# Reading a nanobody interface on an archaeal UPF0033 protein

Target, an archaeal UPF0033 domain-containing protein: MTTLNVDSRGTACPGPITDLIRAYKKAQNGDLIVLVANDPGAVPDSKAWCERTKNEFVGSKDVESAFEITIRVTGKKA

Starting nanobody (VHH): QVQLVESGGGSVQAGGSLRLSCAASGVGDSLDREGWFRQAPGKQREFVAAIYWNYGKTYYADSVKGRFTITRDNAKNTMYLQMDSLKPEDTAVYYCNAFNFIGPDDFYKYWGQGTQVTVSS

Predicted starting complex, target first:
């Protein structure tokens, strides 16, 4: 089980989701992706992405001037 | 090719209302998310609202919650942003956008050209 840390601070929409998808391509089921972004839209976009791709949106929290988004990878096939 | 065209921008007094439209063309069944962002002079782009086509969920930035309403007319492939109780702080160029999270090339993003909204005090 690996935690993939993705720092997308300083990017505007849709930079955070682009970075999330790039990390997801490297991930395996059971991995955790922790995405940090300044764009508040990254939170609902990540949630919608998880619903669309069958991954677990663990949660989000405000961190100093940013949003920290945690995703459990569950949607990878075989 | 998806194209997004905004309309409905303009000038209004504080407390007034405007309705923005975002007409999409070239849309198949591939769009997952449509939304609005805005950019005021000297500021970064700011998320305003989004609607997720296949799940029917809407999300609003805290600064517009309760004042703005995003809706979708699937028959017309048009998204709307109803902006009520407008404040001078809402002055910005408003852009519609759309994403596809799954498709032949994974992630597609589309942008409108923007429409100016000016709110006078």
């Amino acid at each position: 089980m690996t935690t993939l840390n993705v720092d997308s601070r300083g990017t505007a929409c849709p930079g955070p989701i682009t970075d999330l998808i790039r990390a997801y391509k490297k991930a395996q089921n059971g991995d955790l992706i922790v995405l940090v972004a300044n764009d508040p839209g990254a939170v609902p976009d990540s949630k919608a992405w998880c619903e669309r791709t069958k991954n677990e949106f663990v949660g989000s929290k405000d961190v100093e001037s940013a949003f920290e988004i945690t995703i459990r990878v569950t949607g990878k096939k075989a | 090719q998806v194209q997004l065209v905004e309309s409905g921008g303009g000038s209004v007094q504080a407390g007034g209302s405007l309705r923005l439209s975002c007409a999409a063309s070239g849309v198949g069944d591939s769009l997952d998310r449509e939304g609005w962002f805005r950019q005021a002079p000297g500021k970064q782009r700011e998320f305003v609202a989004a609607i997720y086509w296949n799940y029917g969920k809407t999300y609003y930035a805290d600064s517009v919650k309760g004042r703005f309403t995003i809706t979708r007319d699937n028959a017309k492939n048009t998204m709307y942003l109803q902006m009520d109780s407008l404040k001078p702080e809402d002055t910005a160029v408003y852009y519609c956008n759309a994403f596809n999270f799954i498709g032949p090339d994974d992630f597609y993003k589309y942008w409108g050209q923007g429409t100016q909204v000016t709110v006078s005090s």

The site was mostly helical, spanning target I17–K25 and P40–T53, with target C13 and P14 in a neighbouring loop. Numbering is sequential along each chain rather than by an antibody scheme, and residues belong to the nanobody unless marked as the target's. All structures and binding outcomes here were computed, not measured.

## Variant 1

Following R33Y + Y59N + F99L, the complex showed about the same predicted binding as the start, which remained the running best. In CDR1, R33 had formed a salt bridge with target D45, whereas tyrosine hydrogen-bonded to it and lay against target P44 and A48. In CDR2, position 59 swapped contact with target P44 for a hydrogen bond to target K47. In CDR3, position 99 moved from target P14 to D45. The pose shifted, and gains and losses apparently balanced.

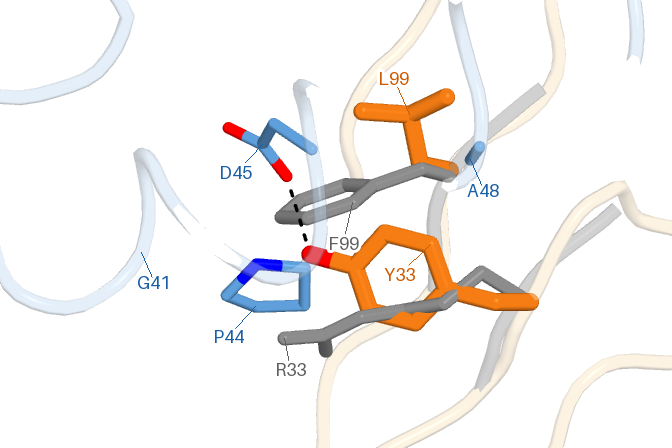
R33Y and F99L near target P44, D45 and A48, with the old binder laid onto the new pose (old side chains gray, new orange, target blue). In every panel, a dashed line is a polar contact in that particular model; the text counts only contacts that most of the models share.

## Variant 2

Here's the takeaway for Y55T + F99L + K109S: predicted binding improved greatly, making this the running best. CDR2's position 55 gave up contact with target E51, and L99 only grazed target D45. In CDR3, S109 settled against target P14, which lysine had merely brushed, while framework F37 reached target C13. Smaller side chains may have let this loop seat better, though no single change can be credited.

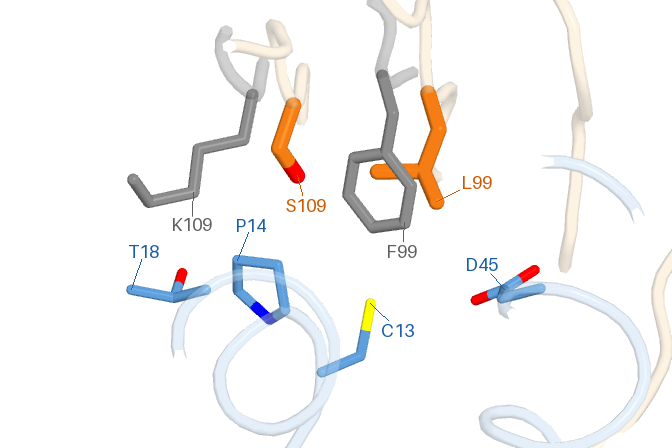
F99L and K109S beside target C13, P14 and D45.

## Variant 3

In the K57S + D105E + F107I variant, the modelled bond with the target was about as strong as in the running best, which stayed. Serine removed a CDR2 positive charge near target K47, and CDR3's E105 touched target K25 as aspartate had. I107, also in CDR3, kept target I17 and I21 but lost P14 and T18. Two framework hydrogen bonds disappeared too, possibly offsetting any relief from repulsion.

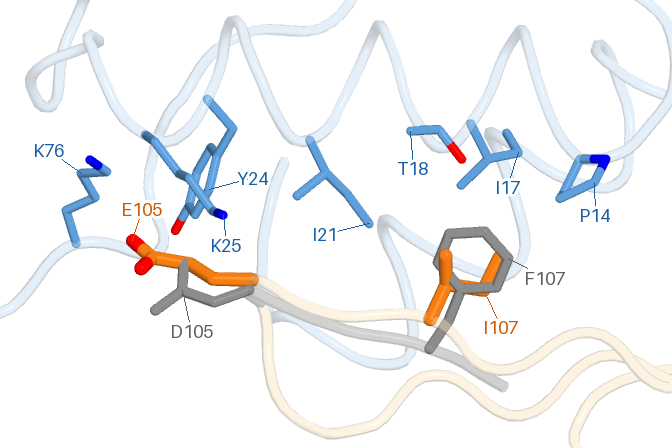
F107I and D105E with target P14, I17, I21 and K25.

## Variant 4

Following F101H + G103L, the complex showed severely impaired predicted binding and could not be modelled reliably. CDR3's F101 had rested against target A48, W49 and R52, its backbone hydrogen-bonding to that arginine. G103 had skimmed target W49 and T53. Histidine may have been too polar for this patch, or leucine too bulky for the loop.

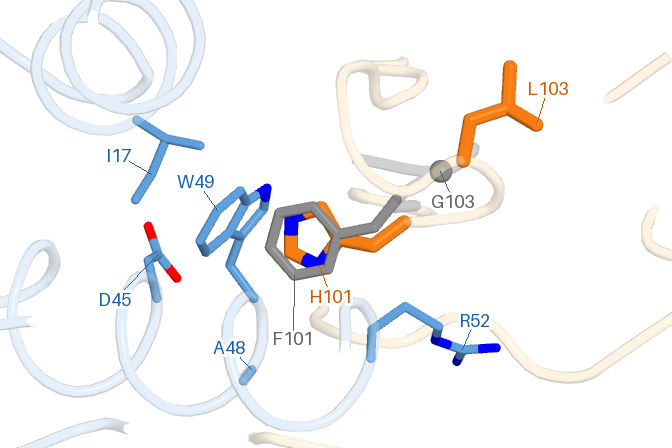
F101H and G103L near target A48, W49 and R52.

## Variant 5

Here's the takeaway for R33S + D105E: predicted binding deteriorated sharply. Serine hardly reached target D45, so the salt bridge went. E105 added contact with target Y24 and a bridge to target K76, without compensating. Since D105E had been tolerated in variant 3, losing R33 was the likelier cause.

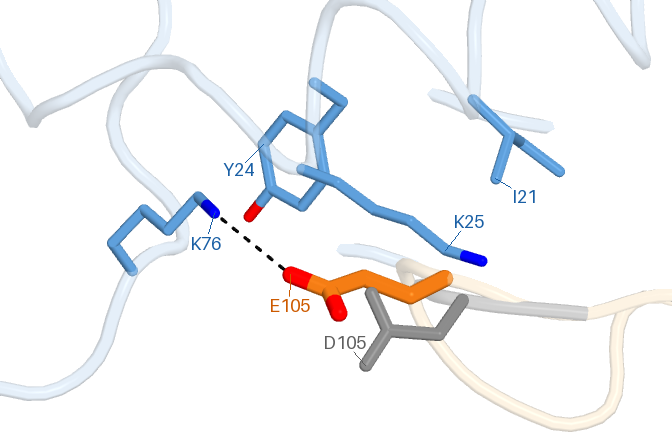
D105E beside target Y24, K25 and K76.

## Variant 6

In the Y52F + D105E + S109R variant, the predicted bond was far weaker than in the running best. CDR2's Y52 had hydrogen-bonded to both the side chain and backbone of target D45. Phenylalanine stayed against target P44 and A48 but, lacking the hydroxyl, made neither bond. E105 still touched target K25, and R109 met target C13 and P14. The missing hydroxyl was a plausible cause, though R109 could have contributed.

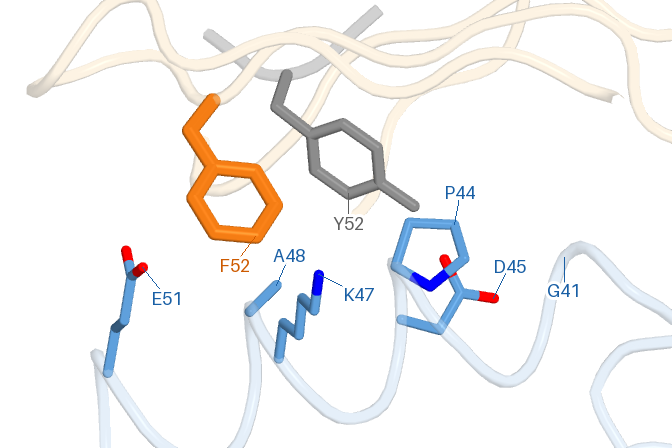
Y52F with target P44, D45, K47 and A48.

## Variant 7

Following R33N + Y52A, the complex showed impaired predicted binding. Alanine lost all of tyrosine's contacts. N33 replaced the salt bridge with hydrogen bonds to target D45 and the backbone of target P44, which may explain why the drop was milder than in the previous two variants.

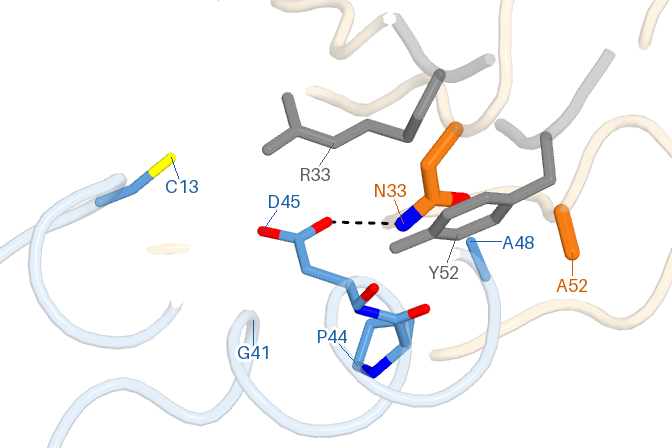
Y52A and R33N near target P44, D45 and A48.

## Variant 8

Here's the takeaway for L99M + D105E: predicted binding held roughly steady, and neither change was kept. M99 reached target I17, where leucine had only grazed target D45. E105 again bridged to target K76, but an exposed salt bridge competes with water and may be worth little.

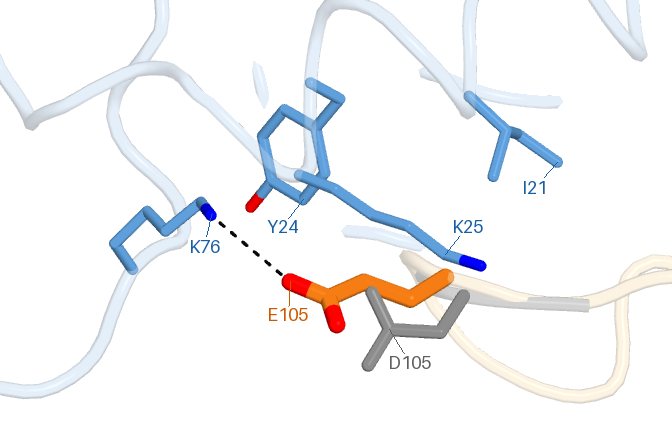
D105E with target Y24, K25 and K76.

## Variant 9

In the N54R + P104A variant, the predicted bond was stronger than in the running best, which it replaced. CDR2's N54 had brushed target E51, while arginine lay against target R52. Arginines can stack despite their like charges. In CDR3, A104 kept proline's contacts with target Y24 and T53, and D105 gained a backbone hydrogen bond to target K25, perhaps because the loop was freer to adjust.

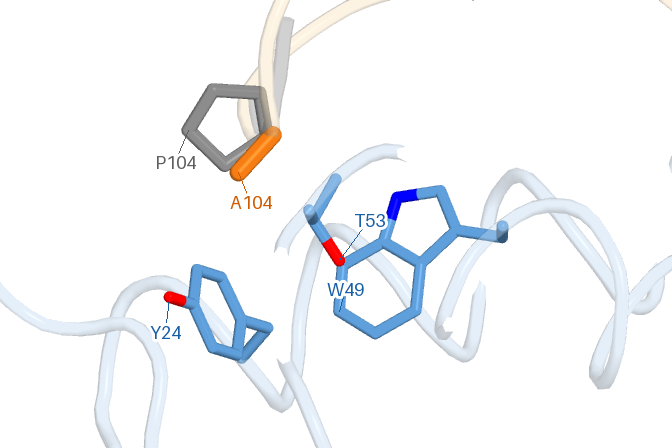
P104A beside target Y24, W49 and T53.

## Variant 10

Following R33H + F107N, predicted binding was badly impaired, and no dependable pose emerged. Histidine, shorter and mostly neutral, was a poor substitute for arginine opposite target D45. Asparagine was a polar replacement for a ring that had covered target P14, I17, T18 and I21. Either could have been responsible.

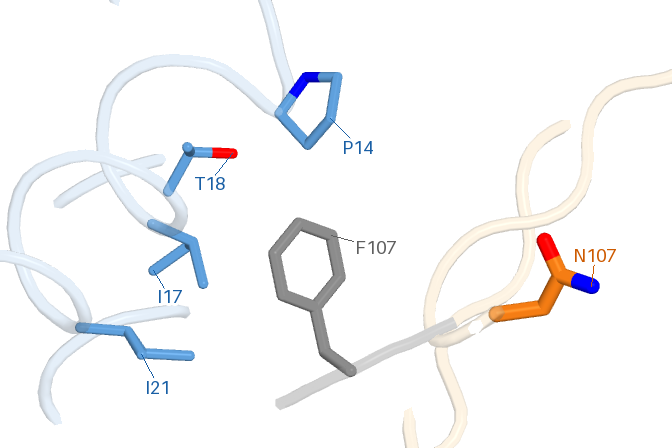
F107N near target P14, I17 and I21, with the variant laid onto the earlier design's pose.

## Variant 11

Here's the takeaway for R33A + W53L: predicted binding deteriorated steeply. Alanine could not reach target D45, and CDR2's position 53 had no steady target contact before or after. That pointed to the lost salt bridge.

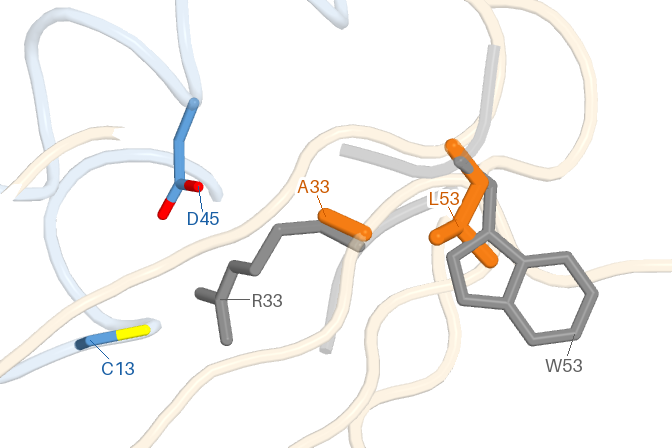
R33A and W53L, shown with target C13 and D45.

## Variant 12

In the N100S + D105E + Y108P variant, the modelled bond was much weaker than in the running best. CDR3's position 100 lost its slight touch on target R52, and position 108 had no steady target contact either way. E105 bridged to target K76, but the backbone hydrogen bonds from position 105 to target K25 and from F101 to target R52 vanished. Proline may have distorted the loop.

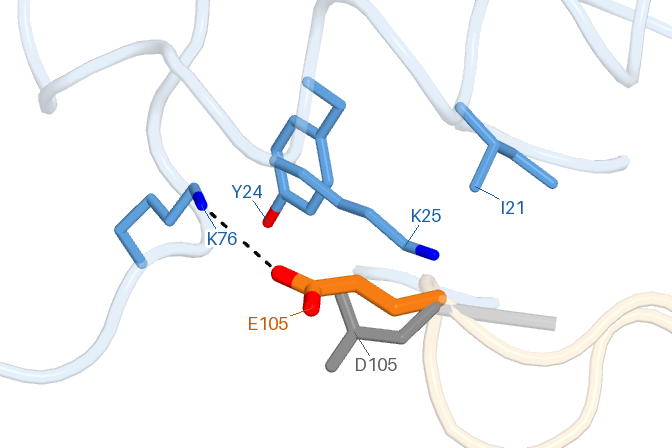
D105E near target Y24, K25 and K76.

## Variant 13

Following Y52K + F101S + F107V, the complex showed greatly impaired predicted binding, with no trustworthy placement. Three aromatic rings went at once, from against target D45, W49 and I17 respectively. That probably removed too much packing surface, though the blame cannot be divided.

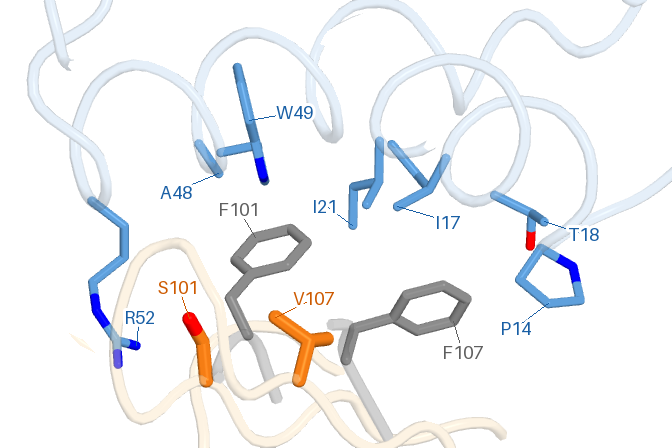
F107V and F101S near target I17, I21, W49 and R52, with the variant laid onto the earlier design's pose.

## Variant 14

Here's the takeaway for E34L + W53L + F107L: predicted binding improved, and this became the running best. Neither CDR1's position 34 nor position 53 had steady target contact before or after. L107 kept target P14 and I17 but released T18 and I21, and D105 stopped packing against target K25. These contacts did not explain the gain. W53L's presence here did reinforce the case against R33A in variant 11.

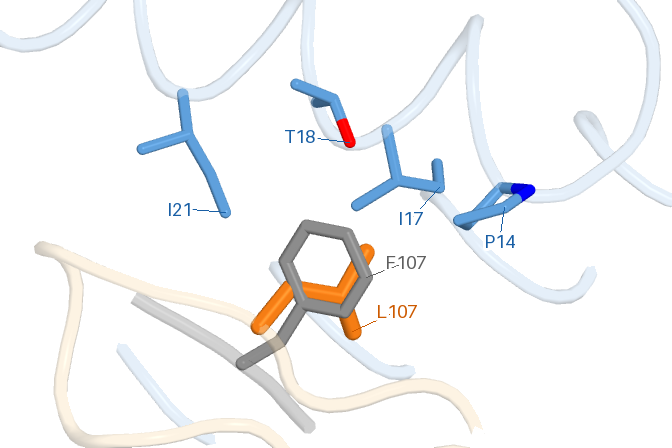
F107L with target P14, I17, T18 and I21.

## Variant 15

In the Y52R + Y59W + G103N variant, the predicted bond was far weaker than in the running best. Arginine at position 52 bridged to target E51 but gave up both hydrogen bonds to target D45. W59 still met target P44, N103 only brushed target T53, and R54 left target R52. The new charge pair apparently could not cover these losses.

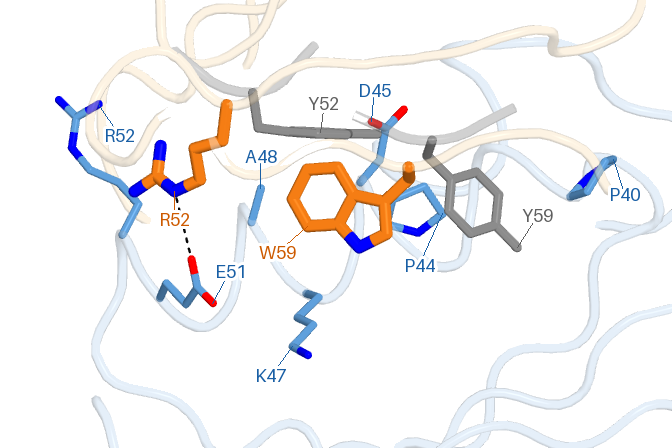
Y52R and Y59W beside target P44, D45, A48 and E51.

## Variant 16

Following Y52M + N97S + S109R, the complex showed heavily impaired predicted binding. Methionine retained contact with target P44 and A48 but lost target D45. CDR3's position 97 no longer grazed target C13, while R109 stayed against target P14. As in variant 6, the loss of tyrosine's hydrogen bonds could not be separated from S109R.

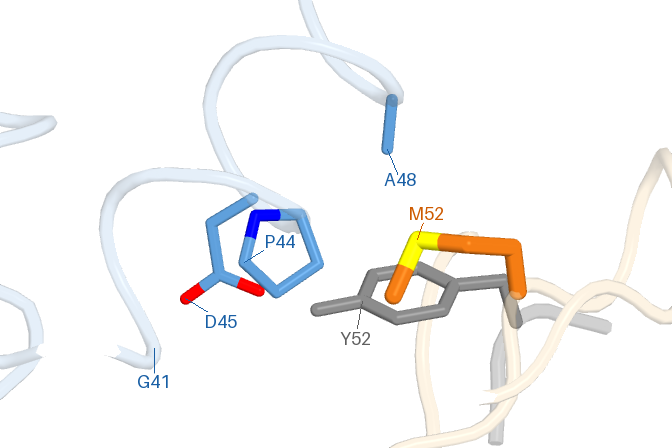
Y52M near target P44, D45 and A48.

## Variant 17

Here's the takeaway for Y52F + Y59F + L99G: predicted binding deteriorated drastically, leaving the pose uncertain. The changes removed Y52's hydroxyl beside target D45, the hydroxyl of Y59 near target P44, and a leucine that had skimmed target C13, P14 and D45. Y52 was again a suspect, although glycine might also have loosened CDR3.

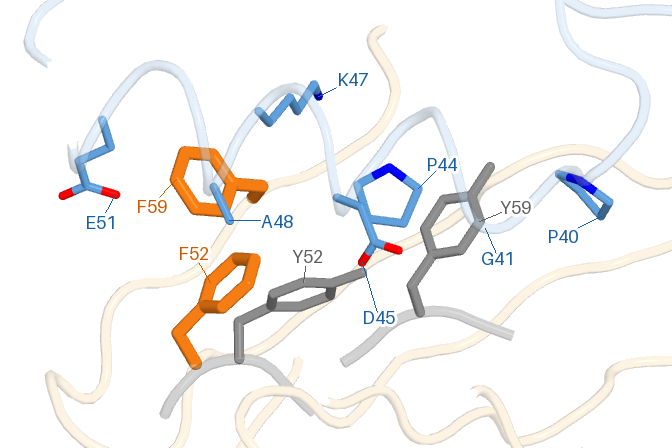
Y52F and Y59F with target P44, D45 and A48.

## Variant 18

In the R33A + L107M variant, the computed bond was much weaker than in the running best. M107 kept target P14 and I17 and added I21, but A33 once more left target D45 without its salt bridge, the probable cause.

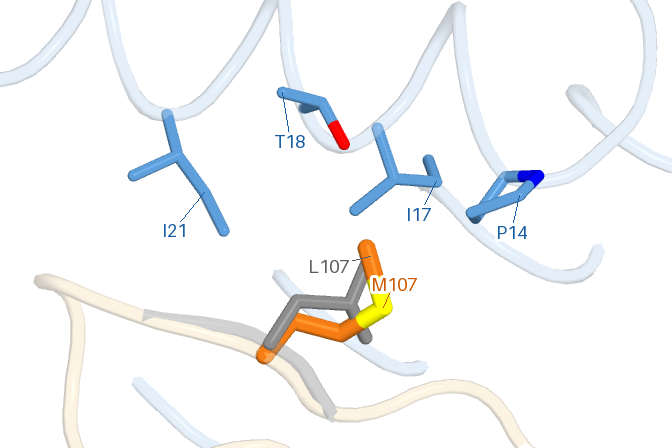
L107M beside target P14, I17 and I21.

## What this target wants

Variant 14 was the overall best, predicted to bind far better than the start. It carried E34L + W53L + N54R + Y55T + F99L + P104A + F107L + K109S.

Final sequence: QVQLVESGGGSVQAGGSLRLSCAASGVGDSLDRLGWFRQAPGKQREFVAAIYLRTGKTYYADSVKGRFTITRDNAKNTMYLQMDSLKPEDTAVYYCNALNFIGADDLYSYWGQGTQVTVSS

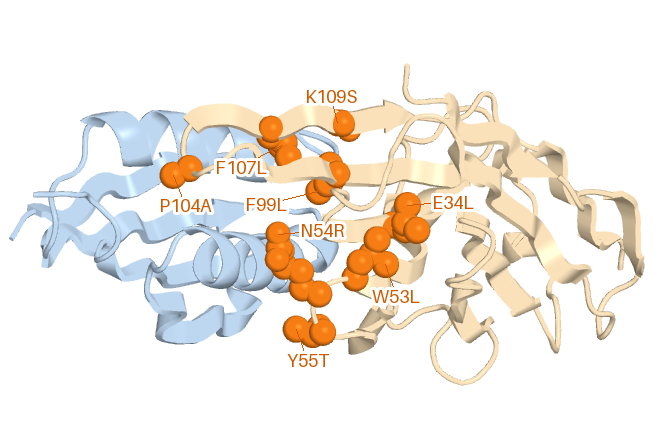
The final complex, with the target pale blue, the binder pale orange and side chains that differ from the start as orange spheres.

The predictions favored two polar partners for target D45: R33 for a salt bridge and Y52 for hydrogen bonds and packing. Every variant replacing Y52 lost ground. So did those replacing R33, except the one with tyrosine, which kept a hydrogen bond in a shifted pose.

In CDR3, they favored F101 against target A48, W49 and R52, and a hydrophobic side chain at 107 over target P14 and I17, where leucine, isoleucine and phenylalanine all served. Small residues at 55, 104 and 109 and arginine at 54 accompanied gains, though none was tested alone.

The predictions argued against small side chains at 33, polar replacements at 101 or 107, and changes that disturb CDR3's backbone hydrogen bonds. Extra salt bridges to target K76 or E51 never came with a predicted gain.